Biochemist: How does an antibody grip a surface where charged side chains sit among tyrosine rings and exposed backbone? That is the problem posed by Rpo5, a DNA-directed RNA polymerase subunit from DPANN archaea.

The target sequence is: MEVLIKLLEHDLIPKHEILTPEGAEAVLKKYGVTRELMPQIKEKDPAIEEMKAKPGDIIKITRNNPVTGKSYYYRVVIEG

The starting antibody Fv is: VH: QITLKESGPTLVKPTQTLTLTCTFSGFSLDTSQIGVSWIRQPPGKALEWLASIYSYDNVDYNPSLKSRLTVTKDTSKNQVVLTMTNMDPVDTATYYCARSDRQSFDYWGQGTLVTVSS VL: DIQMTQSPSSLSTSVGDRVTITCRASQDIDKTLAWYQQKPGKAPKLLIYDASPLQSGVASRFSGSGSGTDFTFTISSLQPEDVATYFCQQKFLIPDTFGQGTKLEIK

Co-folded model of the target and the binder:
Amino acid sequence: MEVLIKLLEHDLIPKHEILTPEGAEAVLKKYGVTRELMPQIKEKDPAIEEMKAKPGDIIKITRNNPVTGKSYYYRVVIEG
Amino acid sequence: QITLKESGPTLVKPTQTLTLTCTFSGFSLDTSQIGVSWIRQPPGKALEWLASIYSYDNVDYNPSLKSRLTVTKDTSKNQVVLTMTNMDPVDTATYYCARSDRQSFDYWGQGTLVTVSS
Amino acid sequence: DIQMTQSPSSLSTSVGDRVTITCRASQDIDKTLAWYQQKPGKAPKLLIYDASPLQSGVASRFSGSGSGTDFTFTISSLQPEDVATYFCQQKFLIPDTFGQGTKLEIK
């Protein structure tokens, strides 16, 4: 049921991983952007808190859609 | 049933501060995946995203407007508040609040027209 | 900022015709592209998210495809109620940005 699938996507925390410094620079270079142009996530956000991410880290977020497969997006960690 | 509704003044003088409230129901801002966004549309023009607030007070602002915008939430009232300072006639637009996930705006309020004039 | 360029800016065609609207992002946005329908005096309605999945309750004649920079929105058989303006939108980088819209009319 589409409604159930949509709710499960909202209730599940997608995979979050901290990029290495090299991986972060590669992402910034690939998209031609600075950290200020990236969506933000606070370091104490429950989605990443146990990962011990630090301000300035880039988080790669992988979302699995049953129809379209994987998609990726990125957030920069900020204080808070 | 998910609903959002914008409320606040419809007429503002230049230089004044606009305060709009989005009252929503049928969901909560208690997960990092769901947020509320403010989007405006000047008459006959394209939509312009202003800001998005998520759980745990993560807020993304449109960089071109960031110095004029503040978005806060009151989870006990299911409300999100937009404050926009130093209003100008070019800010005349219909202002919407919408439920956001990380990919799209899936439910919208009806919008409120705010006219900025003397 | 990521510029979203739609084509065409307006379109007039007949009931039952296939409609195609394209959206080009000024840089790679992966699949983070949505399509909205907006009728006069109404709020936008989400039709398609993540480039191709349909939002719940959206008719199957609507479809979307693409990734990277080039995206396509299709109405397989135009219906009278589909008269509206259609917008693409990216939510990959801030600021979130919208296309200028495609106004669809029936002859």

Structural biologist: Every structure and binding change here is a computed prediction, not a measurement. Numbering is sequential along each chain. HC and LC mark the antibody's heavy and light chains, and unmarked residues belong to the target.

Biochemist: Is HC p.Tyr56Asp/p.Val59Tyr a stronger or weaker binder than the start?

Structural biologist: A weaker one, by prediction. HC Tyr56, in CDR-H2, lies against Lys42, Lys44, Asp45 and Pro46, while HC Val59 only grazes Gln40. The mutant has no reliable pose, so blaming the lost ring is an inference. The start remains the working design.

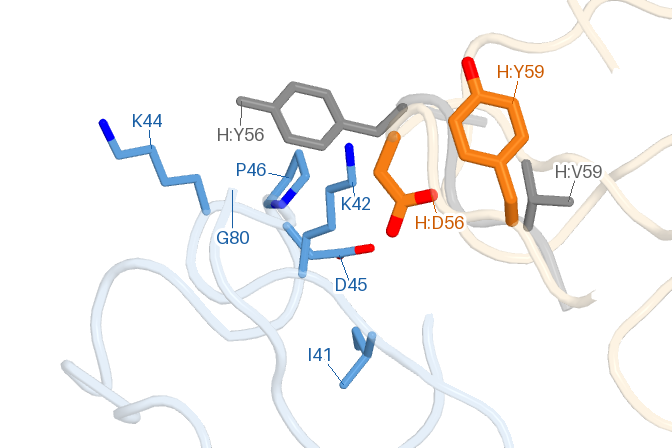
HC p.Tyr56Asp/p.Val59Tyr with Lys42, Asp45 and Pro46, showing old side chains in gray, new ones in orange and target residues in blue. These views use one predicted model apiece and draw its polar contacts as dashes; only those that persist from model to model count as bonds in the text.

Biochemist: What happens to binding with HC p.Gln33Glu/p.Arg102Phe?

Structural biologist: It is predicted to improve. In CDR-H3, HC Arg102 holds a positive charge beside Arg75. Phenylalanine keeps the packing against Tyr73 and Arg75, adds Ile61 and presumably relieves repulsion. HC position 33, in CDR-H1, touches Pro14 either way, while LC Phe92 loses Tyr73. Both substitutions carry forward, their contributions unseparated.

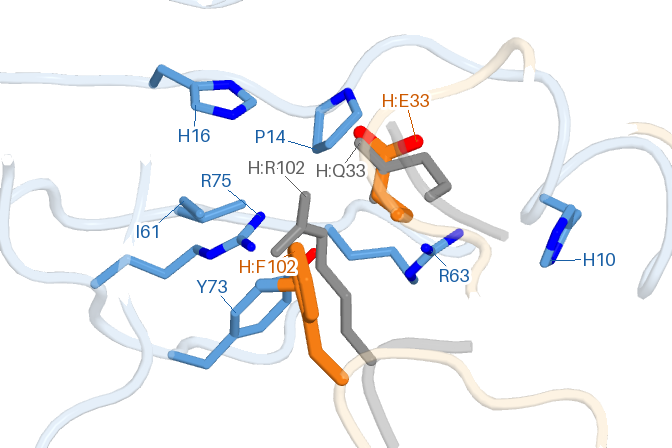
HC p.Gln33Glu/p.Arg102Phe with Pro14, Ile61, Tyr73 and Arg75.

Biochemist: Your verdict on HC p.Arg99Lys: a help, a hindrance or neither?

Structural biologist: Neither, in the model. Both side chains are positive, and neither makes a lasting target contact from this CDR-H3 position. The working design keeps arginine.

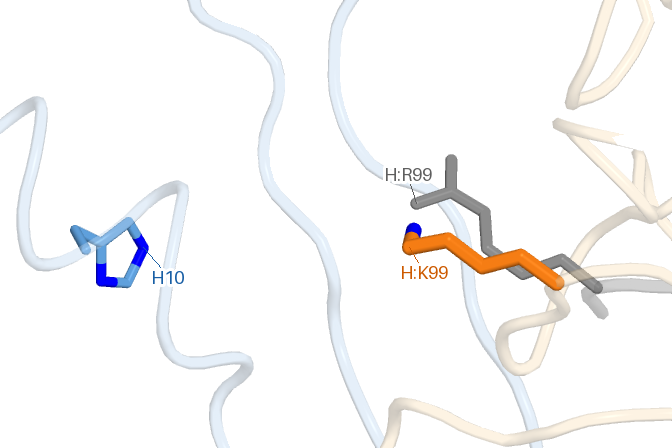
HC p.Arg99Lys with His10.

Biochemist: After HC p.Tyr56Asp/LC p.Gln55His, how well does the antibody bind?

Structural biologist: Far less well, the prediction says, and neither substitution is kept. LC Gln55, in CDR-L2, has no stable contact to lose, and the mutant cannot be placed with confidence. Two weaker mutants now share HC p.Tyr56Asp, suggesting that a small acid near Asp45 is a poor replacement for a broad ring.

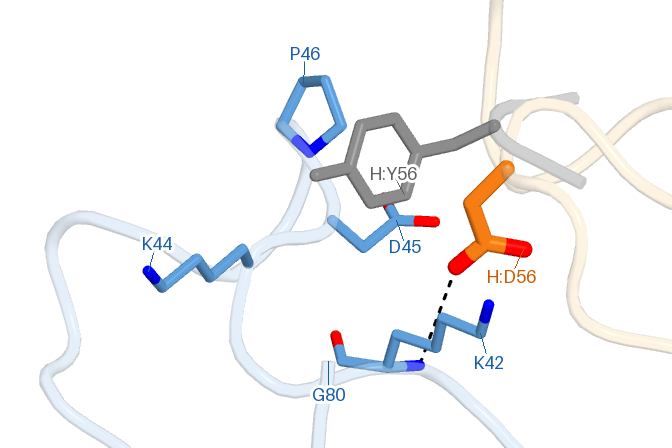
HC p.Tyr56Asp with Lys42, Lys44, Asp45 and Pro46.

Biochemist: Which describes HC p.Phe102Tyr/LC p.Asp96Arg: stronger than the working design, or weaker?

Structural biologist: Stronger, as modelled, and both carry forward. HC Tyr102 keeps an aromatic ring against Ile61 and Tyr73, exchanging Arg75 for Pro14. In CDR-L3, LC Arg96 just brushes Pro39, whereas aspartate has no regular partner. Elsewhere, HC Glu33 gains a hydrogen bond to His16 and LC Ile94 loses Met38. These contacts don't single out a cause.

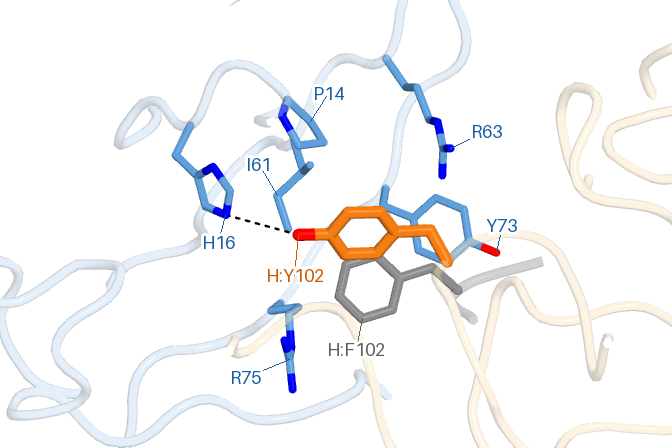
HC p.Phe102Tyr with Pro14, Ile61 and Tyr73.

Biochemist: What does HC p.Gln103Arg do to binding?

Structural biologist: Predicted binding gets much weaker. This CDR-H3 glutamine only skims Tyr73, whereas arginine presses against Arg63. Repulsion between like charges is the likely cost, even though HC Glu33 trades its His16 bond for a salt bridge to Arg63. Glutamine stays.

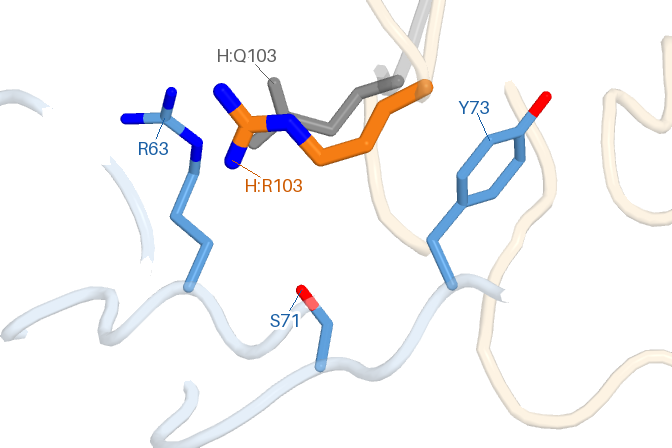
HC p.Gln103Arg with Arg63, Ser71 and Tyr73.

Biochemist: Is HC p.Asn58Tyr/p.Gln103Ile a help, a hindrance or neither?

Structural biologist: A large computed hindrance, so it is dropped. HC Asn58, in CDR-H2, touches Ile41 and hydrogen-bonds to Asp45 and the Lys42 backbone, while HC Gln103 makes little contact. Tyrosine may be too bulky for that polar niche, but there is no trustworthy pose, and isoleucine could also contribute.

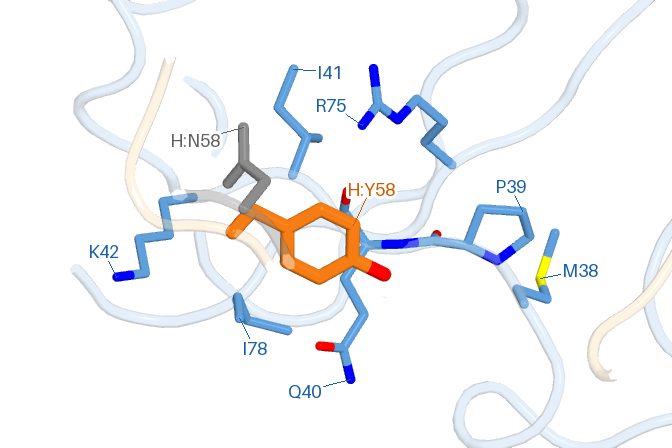
HC p.Asn58Tyr laid onto the earlier design's pose, with Gln40, Ile41 and Lys42.

Biochemist: How well does it bind after HC p.Asn58Thr?

Structural biologist: Probably better, according to the model. Threonine preserves the hydrogen bond to the Lys42 backbone and rests against Gln40 instead of Ile41. HC Ser32 takes over the bond to Asp45, and other contacts come and go, including a loss between HC Tyr56 and Lys42. A compact polar residue seems to suit this target strand, and threonine joins the working design.

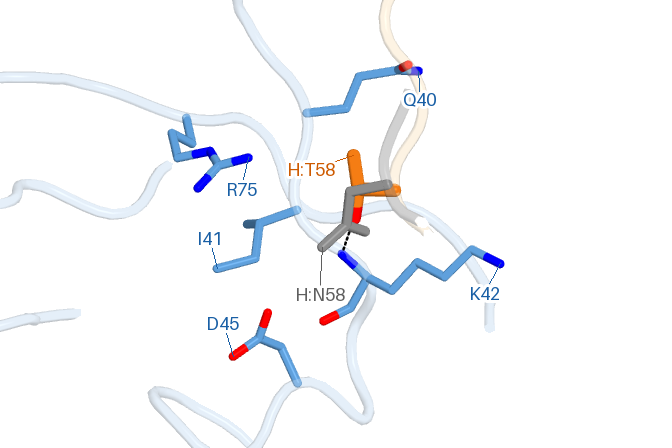
HC p.Asn58Thr with Gln40, Lys42 and Asp45.

Biochemist: Does HC p.Gln103Met/LC p.Pro53Asn make a stronger binder or a weaker one?

Structural biologist: A weaker one is predicted, so neither is adopted. HC Gln103 now touches Pro39, whereas methionine lies against Arg63. In CDR-L2, LC Pro53 touches Asn65 and Thr68; asparagine keeps only Thr68 but hydrogen-bonds to it. HC Glu33 loses a salt bridge to Arg75 and HC Tyr102 loses contact with Arg63, which may outweigh the new bond.

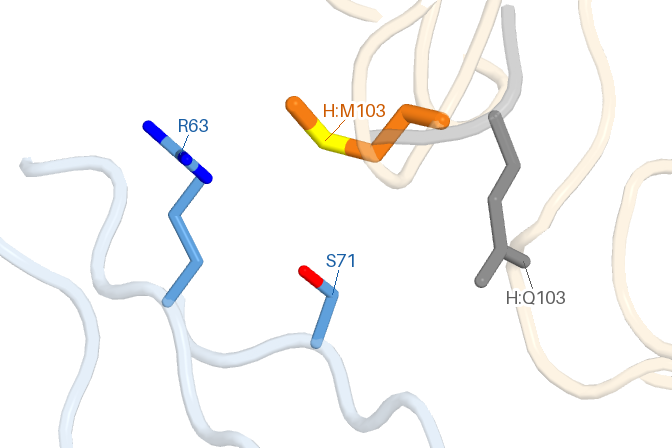
HC p.Gln103Met with Arg63 and Ser71, the old binder laid onto the new pose.

Biochemist: What happens if we go with LC p.Asp30Glu/p.Ile94Thr?

Structural biologist: Modelled binding falls sharply, and the working design stands. LC Asp30, in CDR-L1, scarcely reaches Tyr31 and Tyr72. LC Ile94, in CDR-L3, forms a backbone-to-backbone hydrogen bond with Leu37 and nestles against Leu37 and Pro39. Threonine offers less nonpolar surface, a plausible cost, although the mutant's placement is uncertain.

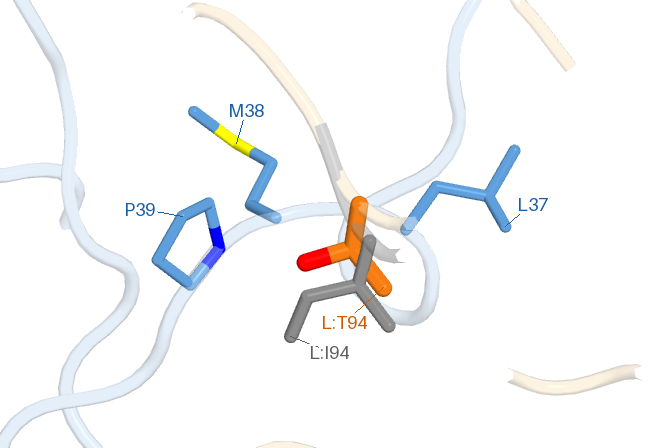
LC p.Ile94Thr with Leu37, Met38 and Pro39.

Biochemist: Does HC p.Glu33Trp/LC p.Ile94Ser help, hinder or do neither?

Structural biologist: It is expected to hinder greatly and is set aside. No dependable pose emerges, but tryptophan cannot reproduce the salt bridge to Arg75, and serine has little hydrocarbon to offer Leu37 and Pro39. Either loss could matter.

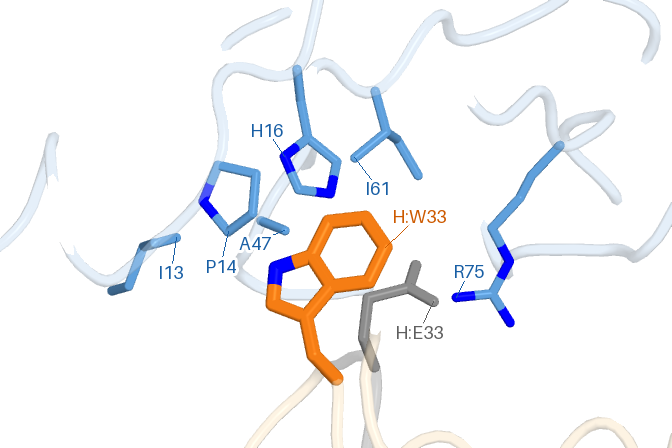
HC p.Glu33Trp laid onto the earlier design's pose, with Pro14, His16 and Arg75.

Biochemist: How does binding stand after LC p.Asp50Asn/p.Ser52Arg?

Structural biologist: Far weaker, by prediction, so both CDR-L2 residues stay as they are. LC Asp50 forms a salt bridge with Arg63 and a hydrogen bond with Ser71, whereas neutral asparagine bonds to Thr68 instead. LC Arg52 adds Val67 to serine's Thr68 contact, and HC Glu33 loses its bridge to Arg75. Losing two charge pairs plausibly explains the drop.

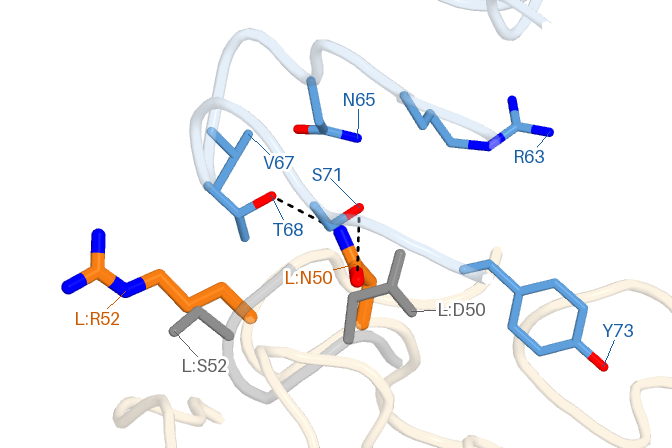
LC p.Asp50Asn/p.Ser52Arg with Arg63, Val67, Thr68 and Ser71.

Biochemist: Is LC p.Thr32Leu/p.Pro53Asn stronger or weaker than the working design?

Structural biologist: Stronger in the model, and both carry forward. In CDR-L1, LC Thr32 hardly meets Tyr72 and Tyr73, while the longer leucine settles against Tyr73. LC Asn53 retains proline's contacts with Asn65 and Thr68 and adds a hydrogen bond to Thr68, though a few contacts elsewhere lapse. That asparagine also appears in a weaker mutant, so leucine may matter more, but neither is tested alone.

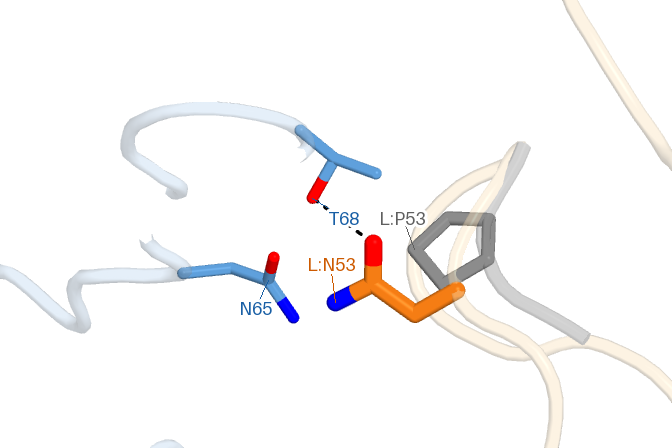
LC p.Pro53Asn with Asn65 and Thr68.

Biochemist: What becomes of binding with LC p.Asp50Gln/p.Ile94Trp?

Structural biologist: It is predicted to drop steeply, leaving the working design unchanged. LC Asp50 pairs with Arg63 and hydrogen-bonds to Ser71 and Tyr73, and glutamine lacks its charge. Tryptophan may be too large for isoleucine's place against Leu37 and Pro39. Without a credible pose, both explanations remain tentative.

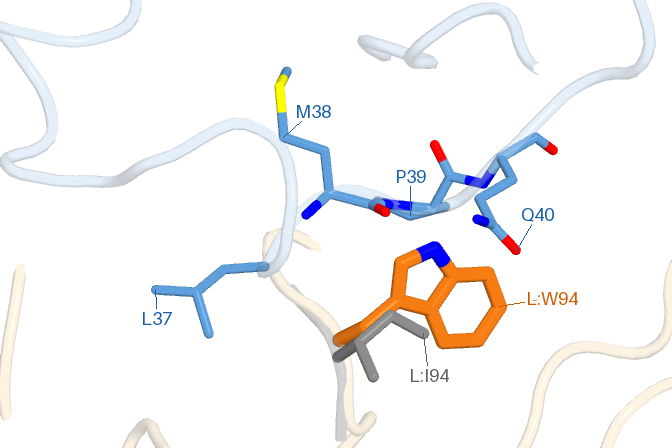
LC p.Ile94Trp laid onto the earlier design's pose, with Leu37, Met38 and Pro39.

Biochemist: Would you call LC p.Asp30Leu/p.Ser52Thr a help, a hindrance or neither?

Structural biologist: A major hindrance, as computed, and the pair is discarded. The faint contacts of LC Asp30 with Tyr31 and Tyr72, and of LC Ser52 with Thr68, disappear. The pose shifts, LC Lys31 loses its bond to the Lys70 backbone, and LC Phe92 leaves Tyr74. The original residues may help position their loops.

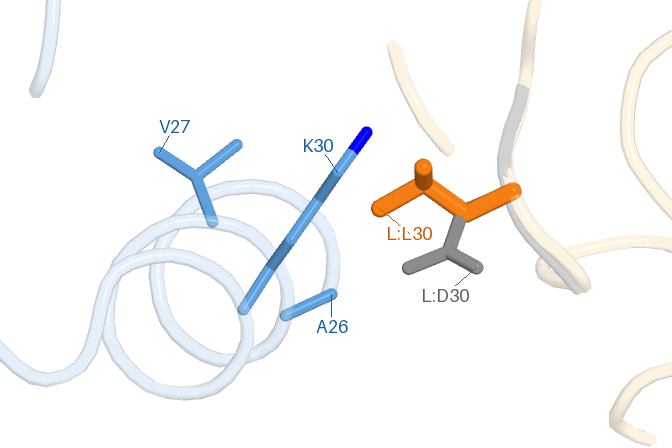
LC p.Asp30Leu with Ala26, Val27 and Lys30, the old binder laid onto the new pose.

Biochemist: After LC p.Ser52Thr/p.Phe92Trp, how well does it bind?

Structural biologist: Much less well, the model predicts, so neither is kept. In CDR-L3, tryptophan meets Tyr31 and Tyr74 as phenylalanine does, and threonine, like serine, only grazes Thr68. LC Lys31 loses its bond to the Thr68 backbone, but the heavy chain gains contacts. These changes don't explain so large a fall.

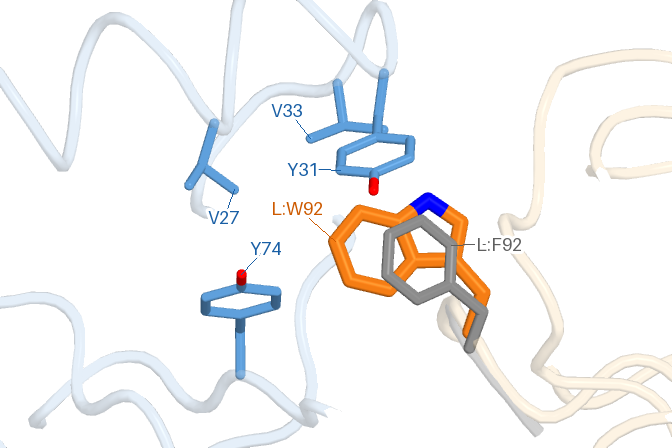
LC p.Phe92Trp with Tyr31, Val33 and Tyr74.

Biochemist: Which design ranks highest overall?

Structural biologist: The one carrying HC p.Gln33Glu/p.Asn58Thr/p.Arg102Tyr and LC p.Thr32Leu/p.Pro53Asn/p.Asp96Arg. It is predicted to bind far better than the start, with a confidently modelled interface.

Its sequence is: VH: QITLKESGPTLVKPTQTLTLTCTFSGFSLDTSEIGVSWIRQPPGKALEWLASIYSYDTVDYNPSLKSRLTVTKDTSKNQVVLTMTNMDPVDTATYYCARSDYQSFDYWGQGTLVTVSS VL: DIQMTQSPSSLSTSVGDRVTITCRASQDIDKLLAWYQQKPGKAPKLLIYDASNLQSGVASRFSGSGSGTDFTFTISSLQPEDVATYFCQQKFLIPRTFGQGTKLEIK

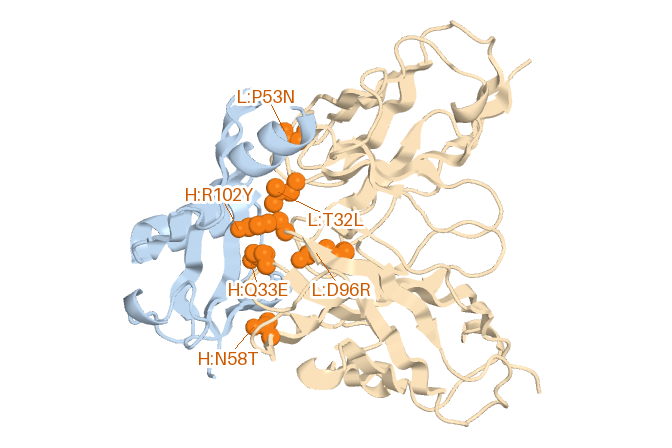
The whole final complex, with the target pale blue, the antibody pale orange and side chains that differ from the start as orange spheres.

Biochemist: So what does this target want from a binder?

Structural biologist: The predictions favor acids facing its arginines, HC Glu33 for Arg75 and LC Asp50 for Arg63. They favor aromatic rings at HC 56 against Asp45 and Pro46, HC 102 against Arg63 and Tyr73, and LC 92 against Tyr31 and Tyr74. Medium-sized aliphatic side chains suit LC 32 beside Tyr73 and LC 94 beside Leu37 and Pro39. Compact polar residues at HC 58 and LC 53 supply hydrogen bonds to the Lys42 backbone and Thr68, respectively.

They disfavor positive charge at HC 102 or 103, near the target's arginines, and no replacement tried for HC Gln103 fares well. More tentatively, because these substitutions come in pairs, they argue against removing either bridging acid, putting aspartate at HC 56, changing LC Asp30 or LC Ser52, making LC 94 polar, or adding bulk at HC 58, LC 92 or LC 94.